The target is 2-C-methyl-D-erythritol 4-phosphate cytidylyltransferase from a Deltaproteobacteria bacterium.

Target sequence: MIHDGARPFVSPALIERCIESADRNGAVVVGLPVQDTIKVVSDDHRVLSTPDRKAIWEIQTPQAFRRELIVKAHDRAVREGFTATDDAMLVEQMGKPVWVIDGEKTNMKITMPEDLWLAEAMIREGRIP

Starting minibinder sequence: MLVIIILAAFLMVQYRSAATFVDTLAKRNEPFTLIVKTDFLDEIARMIDEQFGPKYGLKTEIDKKEGKVIFRYPKHN

Here is the predicted structure of the unmutated complex.
Amino acid sequence: MIHDGARPFVSPALIERCIESADRNGAVVVGLPVQDTIKVVSDDHRVLSTPDRKAIWEIQTPQAFRRELIVKAHDRAVREGFTATDDAMLVEQMGKPVWVIDGEKTNMKITMPEDLWLAEAMIREGRIP
Amino acid sequence: MLVIIILAAFLMVQYRSAATFVDTLAKRNEPFTLIVKTDFLDEIARMIDEQFGPKYGLKTEIDKKEGKVIFRYPKHN
Repeated sequence: MIHDGARPFVSPALIERCIESADRNGAVVVGLPVQDTIKVVSDDHRVLSTPDRKAIWEIQTPQAFRRELIVKAHDRAVREGFTATDDAMLVEQMGKPVWVIDGEKTNMKITMPEDLWLAEAMIREGRIP
Repeated sequence: MLVIIILAAFLMVQYRSAATFVDTLAKRNEPFTLIVKTDFLDEIARMIDEQFGPKYGLKTEIDKKEGKVIFRYPKHN
């Protein structure tokens, strides 16, 4: 399993769902559909298209893989010279499915001082178990 | 003093993240490999190893190049 240390509010229930999905399906990521309209933009900042946001997801962690599957994906990437932004992409490039399960809005990434204030407010109002 | 307080808060955020994960996985009593991406490699590795290492027999490894701490629960028995 792979997890971002900046996501402190991951629930045990989400961890369990992630494990169960990986056992069943081999490779799983956690995500939520994007809420904002997304634009594809050129290098010179021109709008190229507006994709359907229902098909676009923001990916969180955890991400889970069967050991044999992720080991094979890494071995293939080294052999073929692929680079990827995450391990899920290596599995995708091997031609194997990666599944998404529903994440949680409370599973936020905390990287900036202003994120600390939001996190504190969520704890104070009982939104984090 | 203020910078120290902010850094401690980020450390505790990332410690909470790793600790929740290790506790959840270790309670399953099945072999696992957990990779935690963190800015606090030495601190997280030490804190998790001190809290969970003796209890579960965790193996801890740091990958400084990738910014990762690797926790392994090997199959015993």

All structures and binding effects described here, however plausible, are computed rather than measured.

## Mutant 1

With A8S, F10H and Q14L in the binder, the modelled interface improves greatly. In the binder's loop, F10 lay against target I110, T111, M112, P113 and L116, whereas H10 has no stable partner; S8 just reaches target A6. On the helix, L14 meets target G5 more lightly than Q14 did. The binder shifts, bringing T20 against target V10, while A9 leaves target L116 and S17 loses its hydrogen bonds to target H3 and D4. These changes, mostly losses, do not explain the gain. This mutant becomes the current lead.

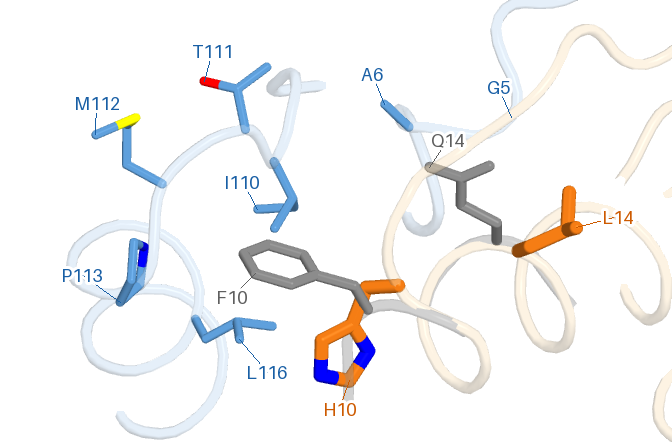
F10H and Q14L, with old side chains in gray, new ones in orange, and target residues including G5, I110 and L116 in blue. Here and below, any dashes link polar atoms that lie close in one sampled model; the discussion ignores those that don't recur across predictions.

## Mutant 2

L2S and I4F, both in the binder's first strand, are predicted to be strongly deleterious. L2 had no persistent contact and I4 only grazed target M1, yet the mutant cannot be placed reliably on the target. Such sparse contacts explain little, although the substitutions may disturb the binder's own packing.

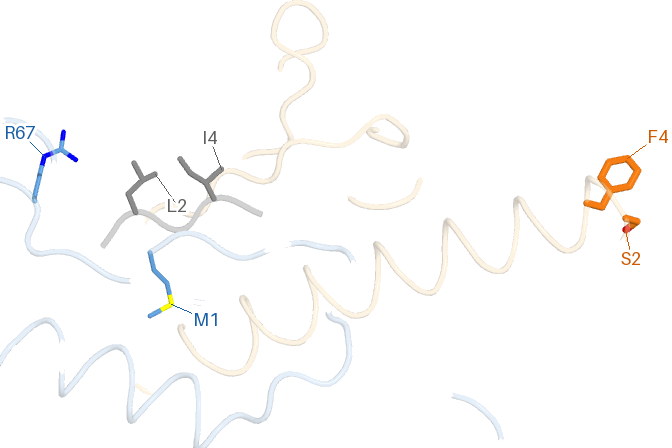
I4F and L2S, overlaid on the current lead's pose, near target M1 and R67.

## Mutant 3

The combination of L2I, H10F and T24V scores far below the current lead, and its binding mode is uncertain. Of the replaced residues, only the helical T24 engaged the target, at P12, I15 and E16. Valine keeps threonine's shape without its hydroxyl, but its effect cannot be separated from the strand and loop substitutions.

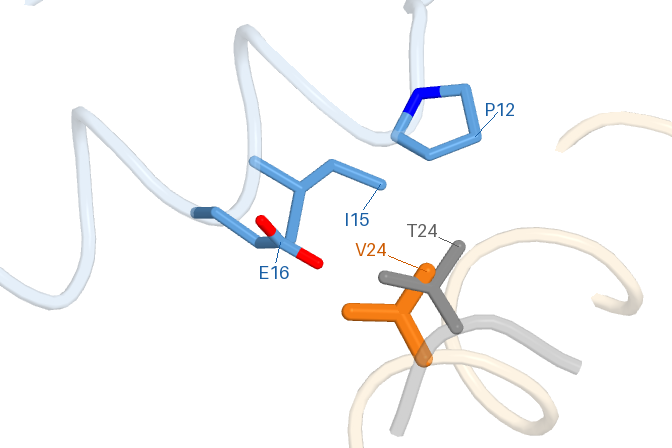
T24V beside target P12, I15 and E16.

## Mutant 4

A design carrying H10L and V13L is expected to be a much weaker binder. V13, early in the helix, nestled against target A6, P8 and I110, while H10 had no regular partner. The longer leucine may fit this nonpolar patch poorly, though no dependable complex emerges to show it.

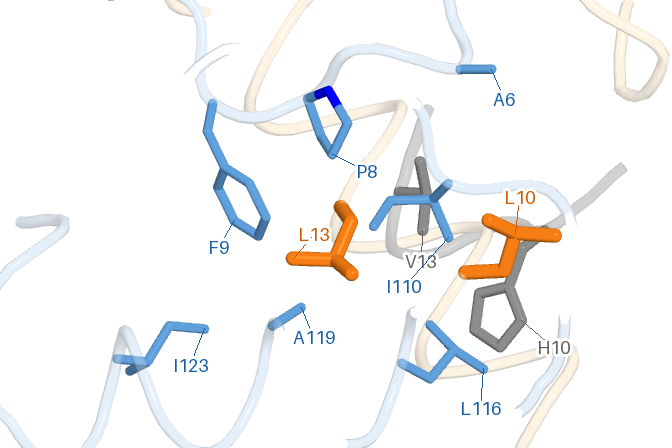
V13L and H10L with target residues including A6, P8, I110 and L116.

## Mutant 5

The modelled interface deteriorates sharply with I4R, I6V and F21L, leaving no well-defined arrangement. The helical F21 occupied a largely hydrophobic site formed by target M1, H3, V10, I15 and P62, while both strand isoleucines only brushed the target. Branched leucine may fill that site less well, and arginine adds charge to a nonpolar strand.

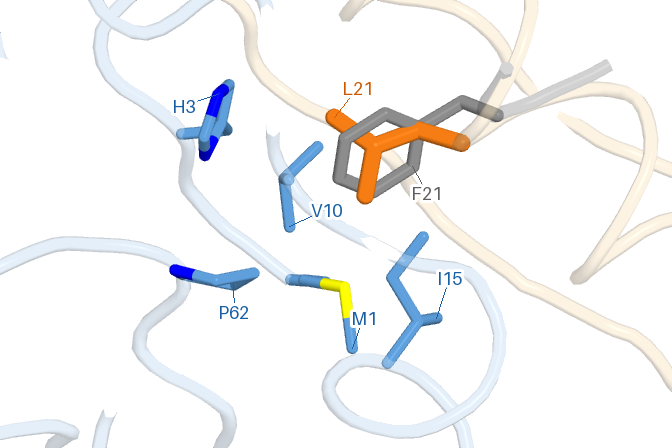
F21L among target M1, H3, V10, I15 and P62.

## Mutant 6

Together, the helix substitutions L14E, F21L and T24F score far below the current lead. The original residues faced target G5, the site around target V10, and target P12, I15 and E16, respectively; the new contacts cannot be assigned. The recurrence of F21L casts suspicion on it without isolating it.

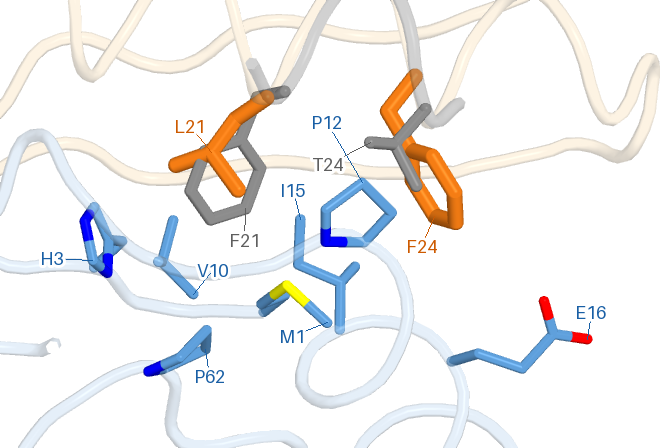
F21L and T24F near target H3, V10, P12, I15 and E16.

## Mutant 7

I4P, F21L and L25S are predicted to be highly deleterious, and no credible docking results. Besides repeating F21L, this mutant removes a backbone NH from the first strand and makes polar a helix position that lightly met target I15 and I19. Any of these changes could contribute.

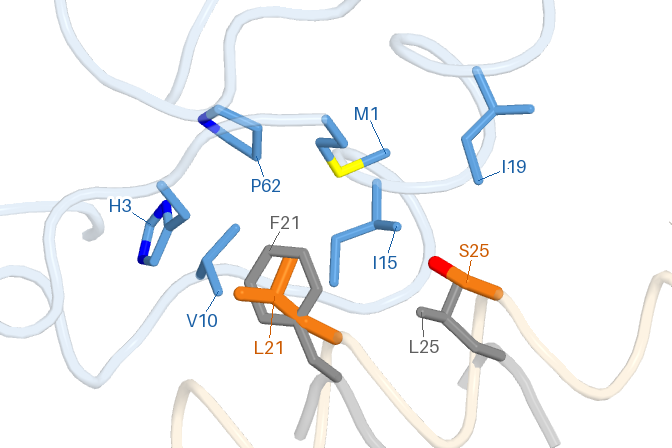
F21L and L25S with target residues including M1, V10, I15 and I19.

## Mutant 8

I6F, S8N and R28L yield what is expected to be a much weaker binder. In the strand, F6 rests more fully on target H3, but in the loop N8 gives up serine's light contact with target A6. On the helix, L28 still touches target E16 but loses arginine's salt bridge to it and the packing against target I19. The missing charge pair is a plausible cost.

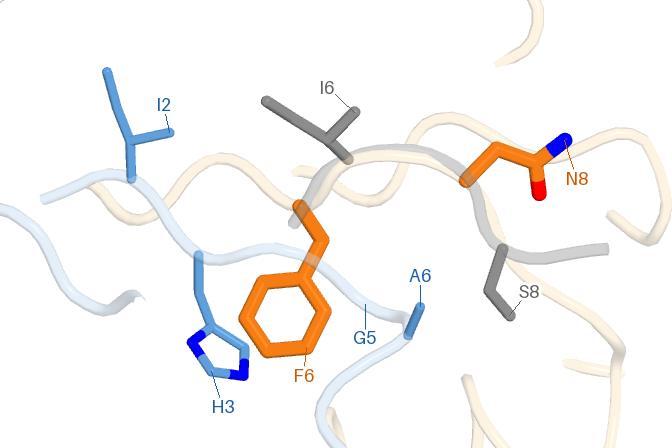
I6F and S8N alongside target I2, H3, G5 and A6.

## Mutant 9

With V13W and R28W in the helix, the modelled interface deteriorates markedly. W13 keeps target P8 and I110 but exchanges target A6 for L116. W28 still lies against target E16 and I19, with a hydrogen bond replacing the salt bridge. The large rings apparently do not compensate for valine's compact fit, arginine's charge, or both.

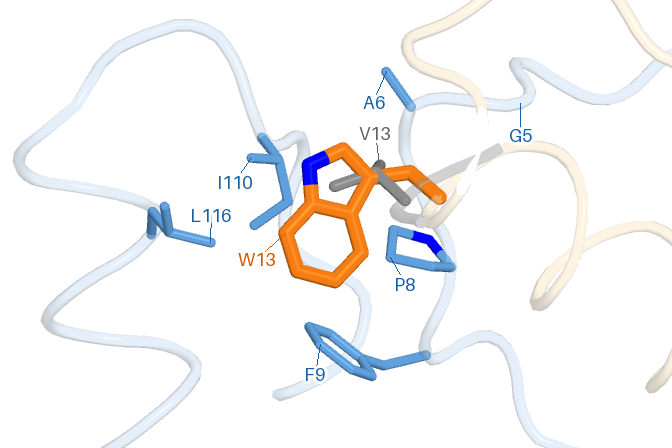
V13W near target A6, P8, I110 and L116.

## Mutant 10

The pair F21H and R28K scores far below the current lead and has no trustworthy placement. Histidine brings polar atoms to a position that faced hydrophobic target M1, V10 and I15. Lysine could in principle preserve the salt bridge to target E16, making F21H the likelier cause, though neither is tested alone.

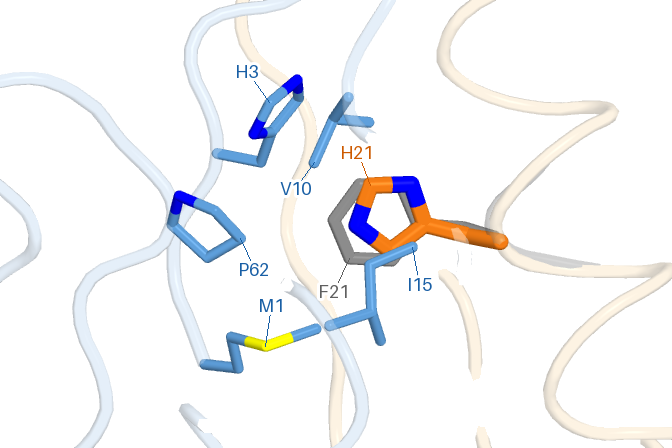
F21H amid target M1, H3, V10, I15 and P62.

## Mutant 11

L2Y, V3D and S17P are predicted to be severely deleterious, with the bound geometry unresolved. S17 hydrogen-bonded to the backbone of target G5 and R7; proline lacks its hydroxyl and tends to distort helices. In the strand, aspartate also puts a charge where V3 skimmed target M1.

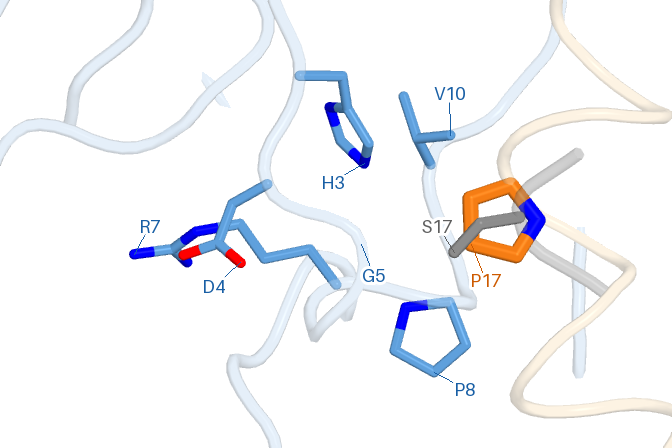
S17P beside target residues including G5, R7 and P8.

## Mutant 12

Introducing L2I, S8A and H10M is expected to give a far weaker binder, and no clear binding mode is found. Among these strand and loop residues, only S8 reached the target, lightly, at A6. The contacts do not account for so large a loss.

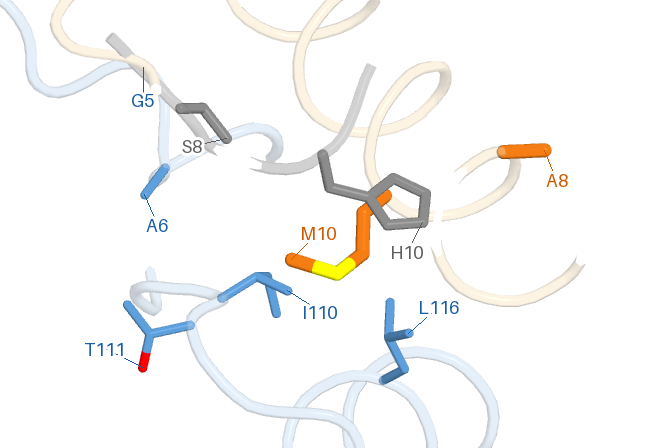
H10M and S8A with target G5, A6, I110, T111 and L116.

## Mutant 13

The mutant bearing I6K, H10F and T24V scores far below the current lead and cannot be positioned with confidence. I6 had lain loosely by target H3 and G5, and T24 against target P12, I15 and E16. H10F and T24V also occur in mutant 3, suggesting that at least one is unfavorable here.

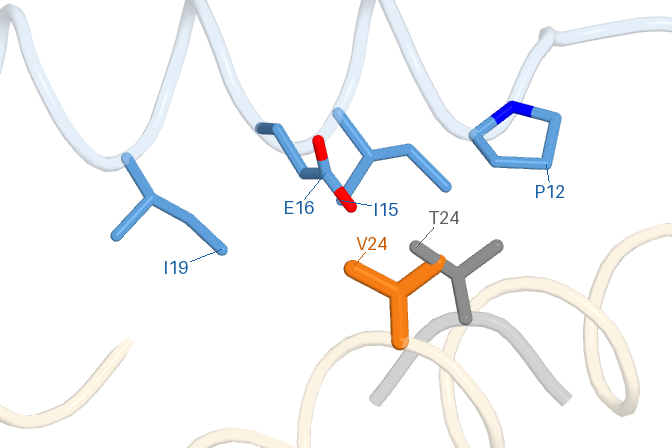
T24V near target P12, I15, E16 and I19.

## Mutant 14

The modelled interface deteriorates greatly with I4V, F21M and R28Y. These substitutions shorten a strand residue near target M1, alter the occupant of the site around target I15, and remove the charge that paired with target E16. Without a reliable complex, their contributions remain unclear.

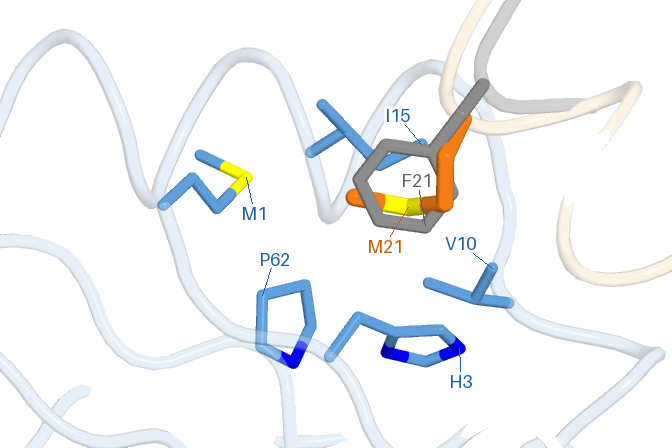
F21M among target M1, H3, V10, I15 and P62.

## Mutant 15

I6K, A9K and T24F are predicted to be beneficial, and all are carried into the current lead. Where I6 made only glancing contact, K6 packs against target I2 and forms main-chain hydrogen bonds with target H3 and G5, as neighboring β-strands do. F24 keeps threonine's partners and extends to target I19, which R28 relinquishes. Elsewhere, L14 settles on target G5, T20 leaves target P12, and the loop residue K9 has no steady partner.

Better strand pairing and wider hydrophobic coverage of the target helix may both help. I6K and T24F each appeared earlier in a poorly scoring mutant, so an unfavorable combination does not rule out its members.

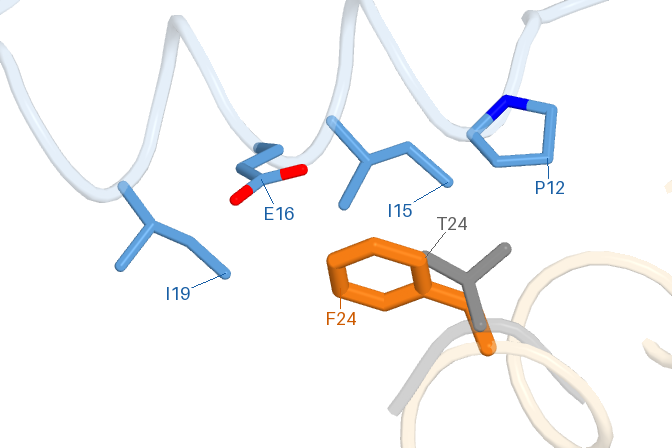
T24F beside target P12, I15, E16 and I19.

## Mutant 16

With L2F and K6P in the first strand, the design is expected to be a weaker binder. F2 retains the main-chain bond to target M1 and adds contact with target R67. Binder M1 also meets target M1, while S8 leaves target A6. P6 still touches target I2 but loses the backbone bonds to target H3 and G5. Proline has no amide hydrogen to donate, so interrupted strand pairing is the likely cost.

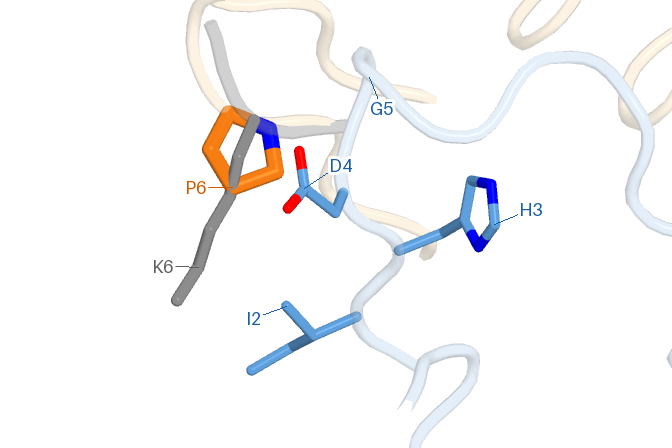
K6P alongside target I2, H3, D4 and G5.

## Mutant 17

The modelled interface improves with L7P and S17T, and this mutant becomes the current lead. In the loop, P7 brushes target G5 and A6 instead of D4. On the helix, T17 keeps the hydrogen bond to the backbone of target G5 and trades the one to target R7 for packing. K6 gains a salt bridge to target D4, F21 gains contact with target V10, and binder M1 meets target M1. Proline may stiffen the loop, while threonine adds a methyl group without sacrificing the hydroxyl, but neither can be credited alone.

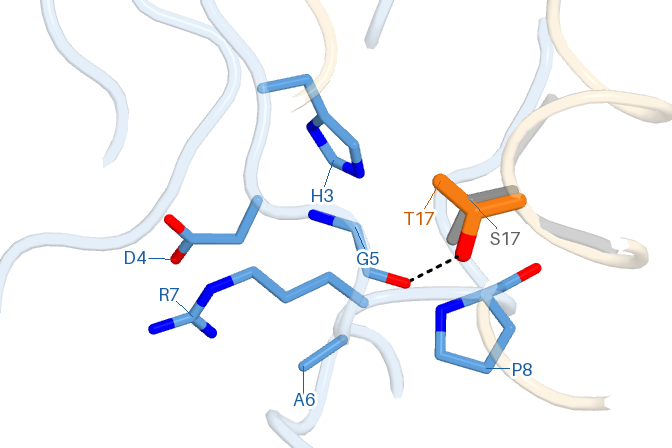
S17T with target residues including D4, G5 and R7.

## Mutant 18

L2I, T20I and F21M are predicted to be roughly neutral and are not retained. I2 preserves the backbone bond to target M1, and I20 remains peripheral, near target P8 and V10. M21 keeps target M1, H3 and I15 but loses V10. The K6 salt bridge disappears, while V3 reaches target M1, R16 bonds to the backbone of target P8, and R28 regains target I19. These gains may offset the losses; flexible, nonpolar methionine seems tolerable here, despite its presence in mutant 14.

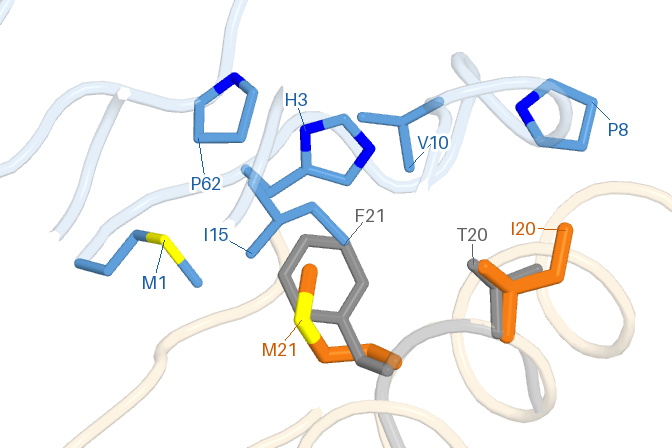
F21M and T20I near target M1, H3, P8, V10 and I15.

## Mutant 19

The set H10L, L14K and F21Y scores far below the current lead. L10 stays loosely associated with the target loop around I110, and K14 has less contact with target G5 than leucine did. Y21 hydrogen-bonds to target H3 but loses target V10. S8 gains a bond to the backbone of target G5, while K6 loses its salt bridge to target D4. The new hydrogen bonds apparently cannot repay these losses, perhaps partly because a hydroxyl is costly in a mostly nonpolar site.

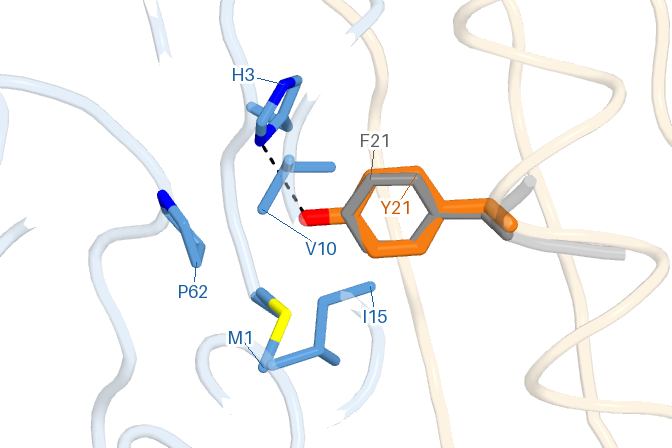
F21Y amid target M1, H3, V10, I15 and P62.

## What the predictions favor

The best design overall is mutant 17, which scores far above the start and carries I6K, L7P, A8S, A9K, F10H, Q14L, S17T and T24F.

Its sequence is: MLVIIKPSKHLMVLYRTAATFVDFLAKRNEPFTLIVKTDFLDEIARMIDEQFGPKYGLKTEIDKKEGKVIFRYPKHN

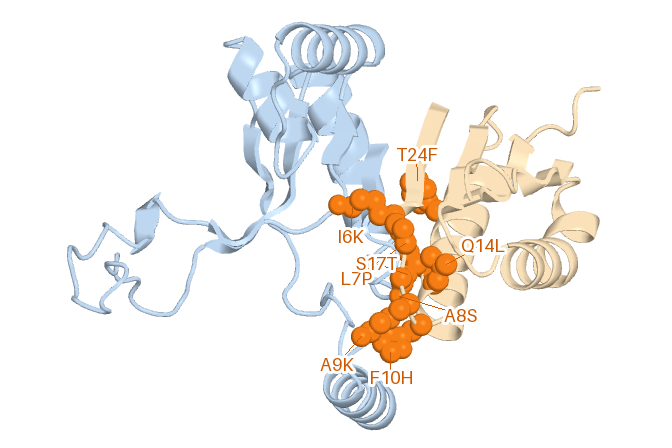
The final complex, with the target in pale blue, the binder in pale orange, and side chains that differ from the start as orange spheres.

The predictions favor a binder strand paired with the backbone of target M1, H3 and G5. In the confidently modelled final interface, binder positions 2, 4 and 6 supply this pairing, a role the second strand held in the starting design. Lysine suits position 6, where it can also reach target D4.

Along the binder helix, they favor compact valine at 13 against target A6, P8 and I110, leucine at 14 over target G5, and arginine at 16 against target P8 and F9. Position 17 suits a small hydroxyl-bearing residue that bonds to the backbone of target G5. Phenylalanine at 21, or methionine in some settings, occupies the site around target M1, H3 and I15. Phenylalanine at 24 covers the target helix between P12 and I19, and arginine at 28 pairs with target E16.

Because the substitutions always come in groups, these preferences remain inferences. With that caution, the predictions argue against proline in the pairing strand or at 17, although it is accommodated at loop position 7. They also disfavor larger residues at 13, leucine or polar rings at 21, and replacing the arginine at 28.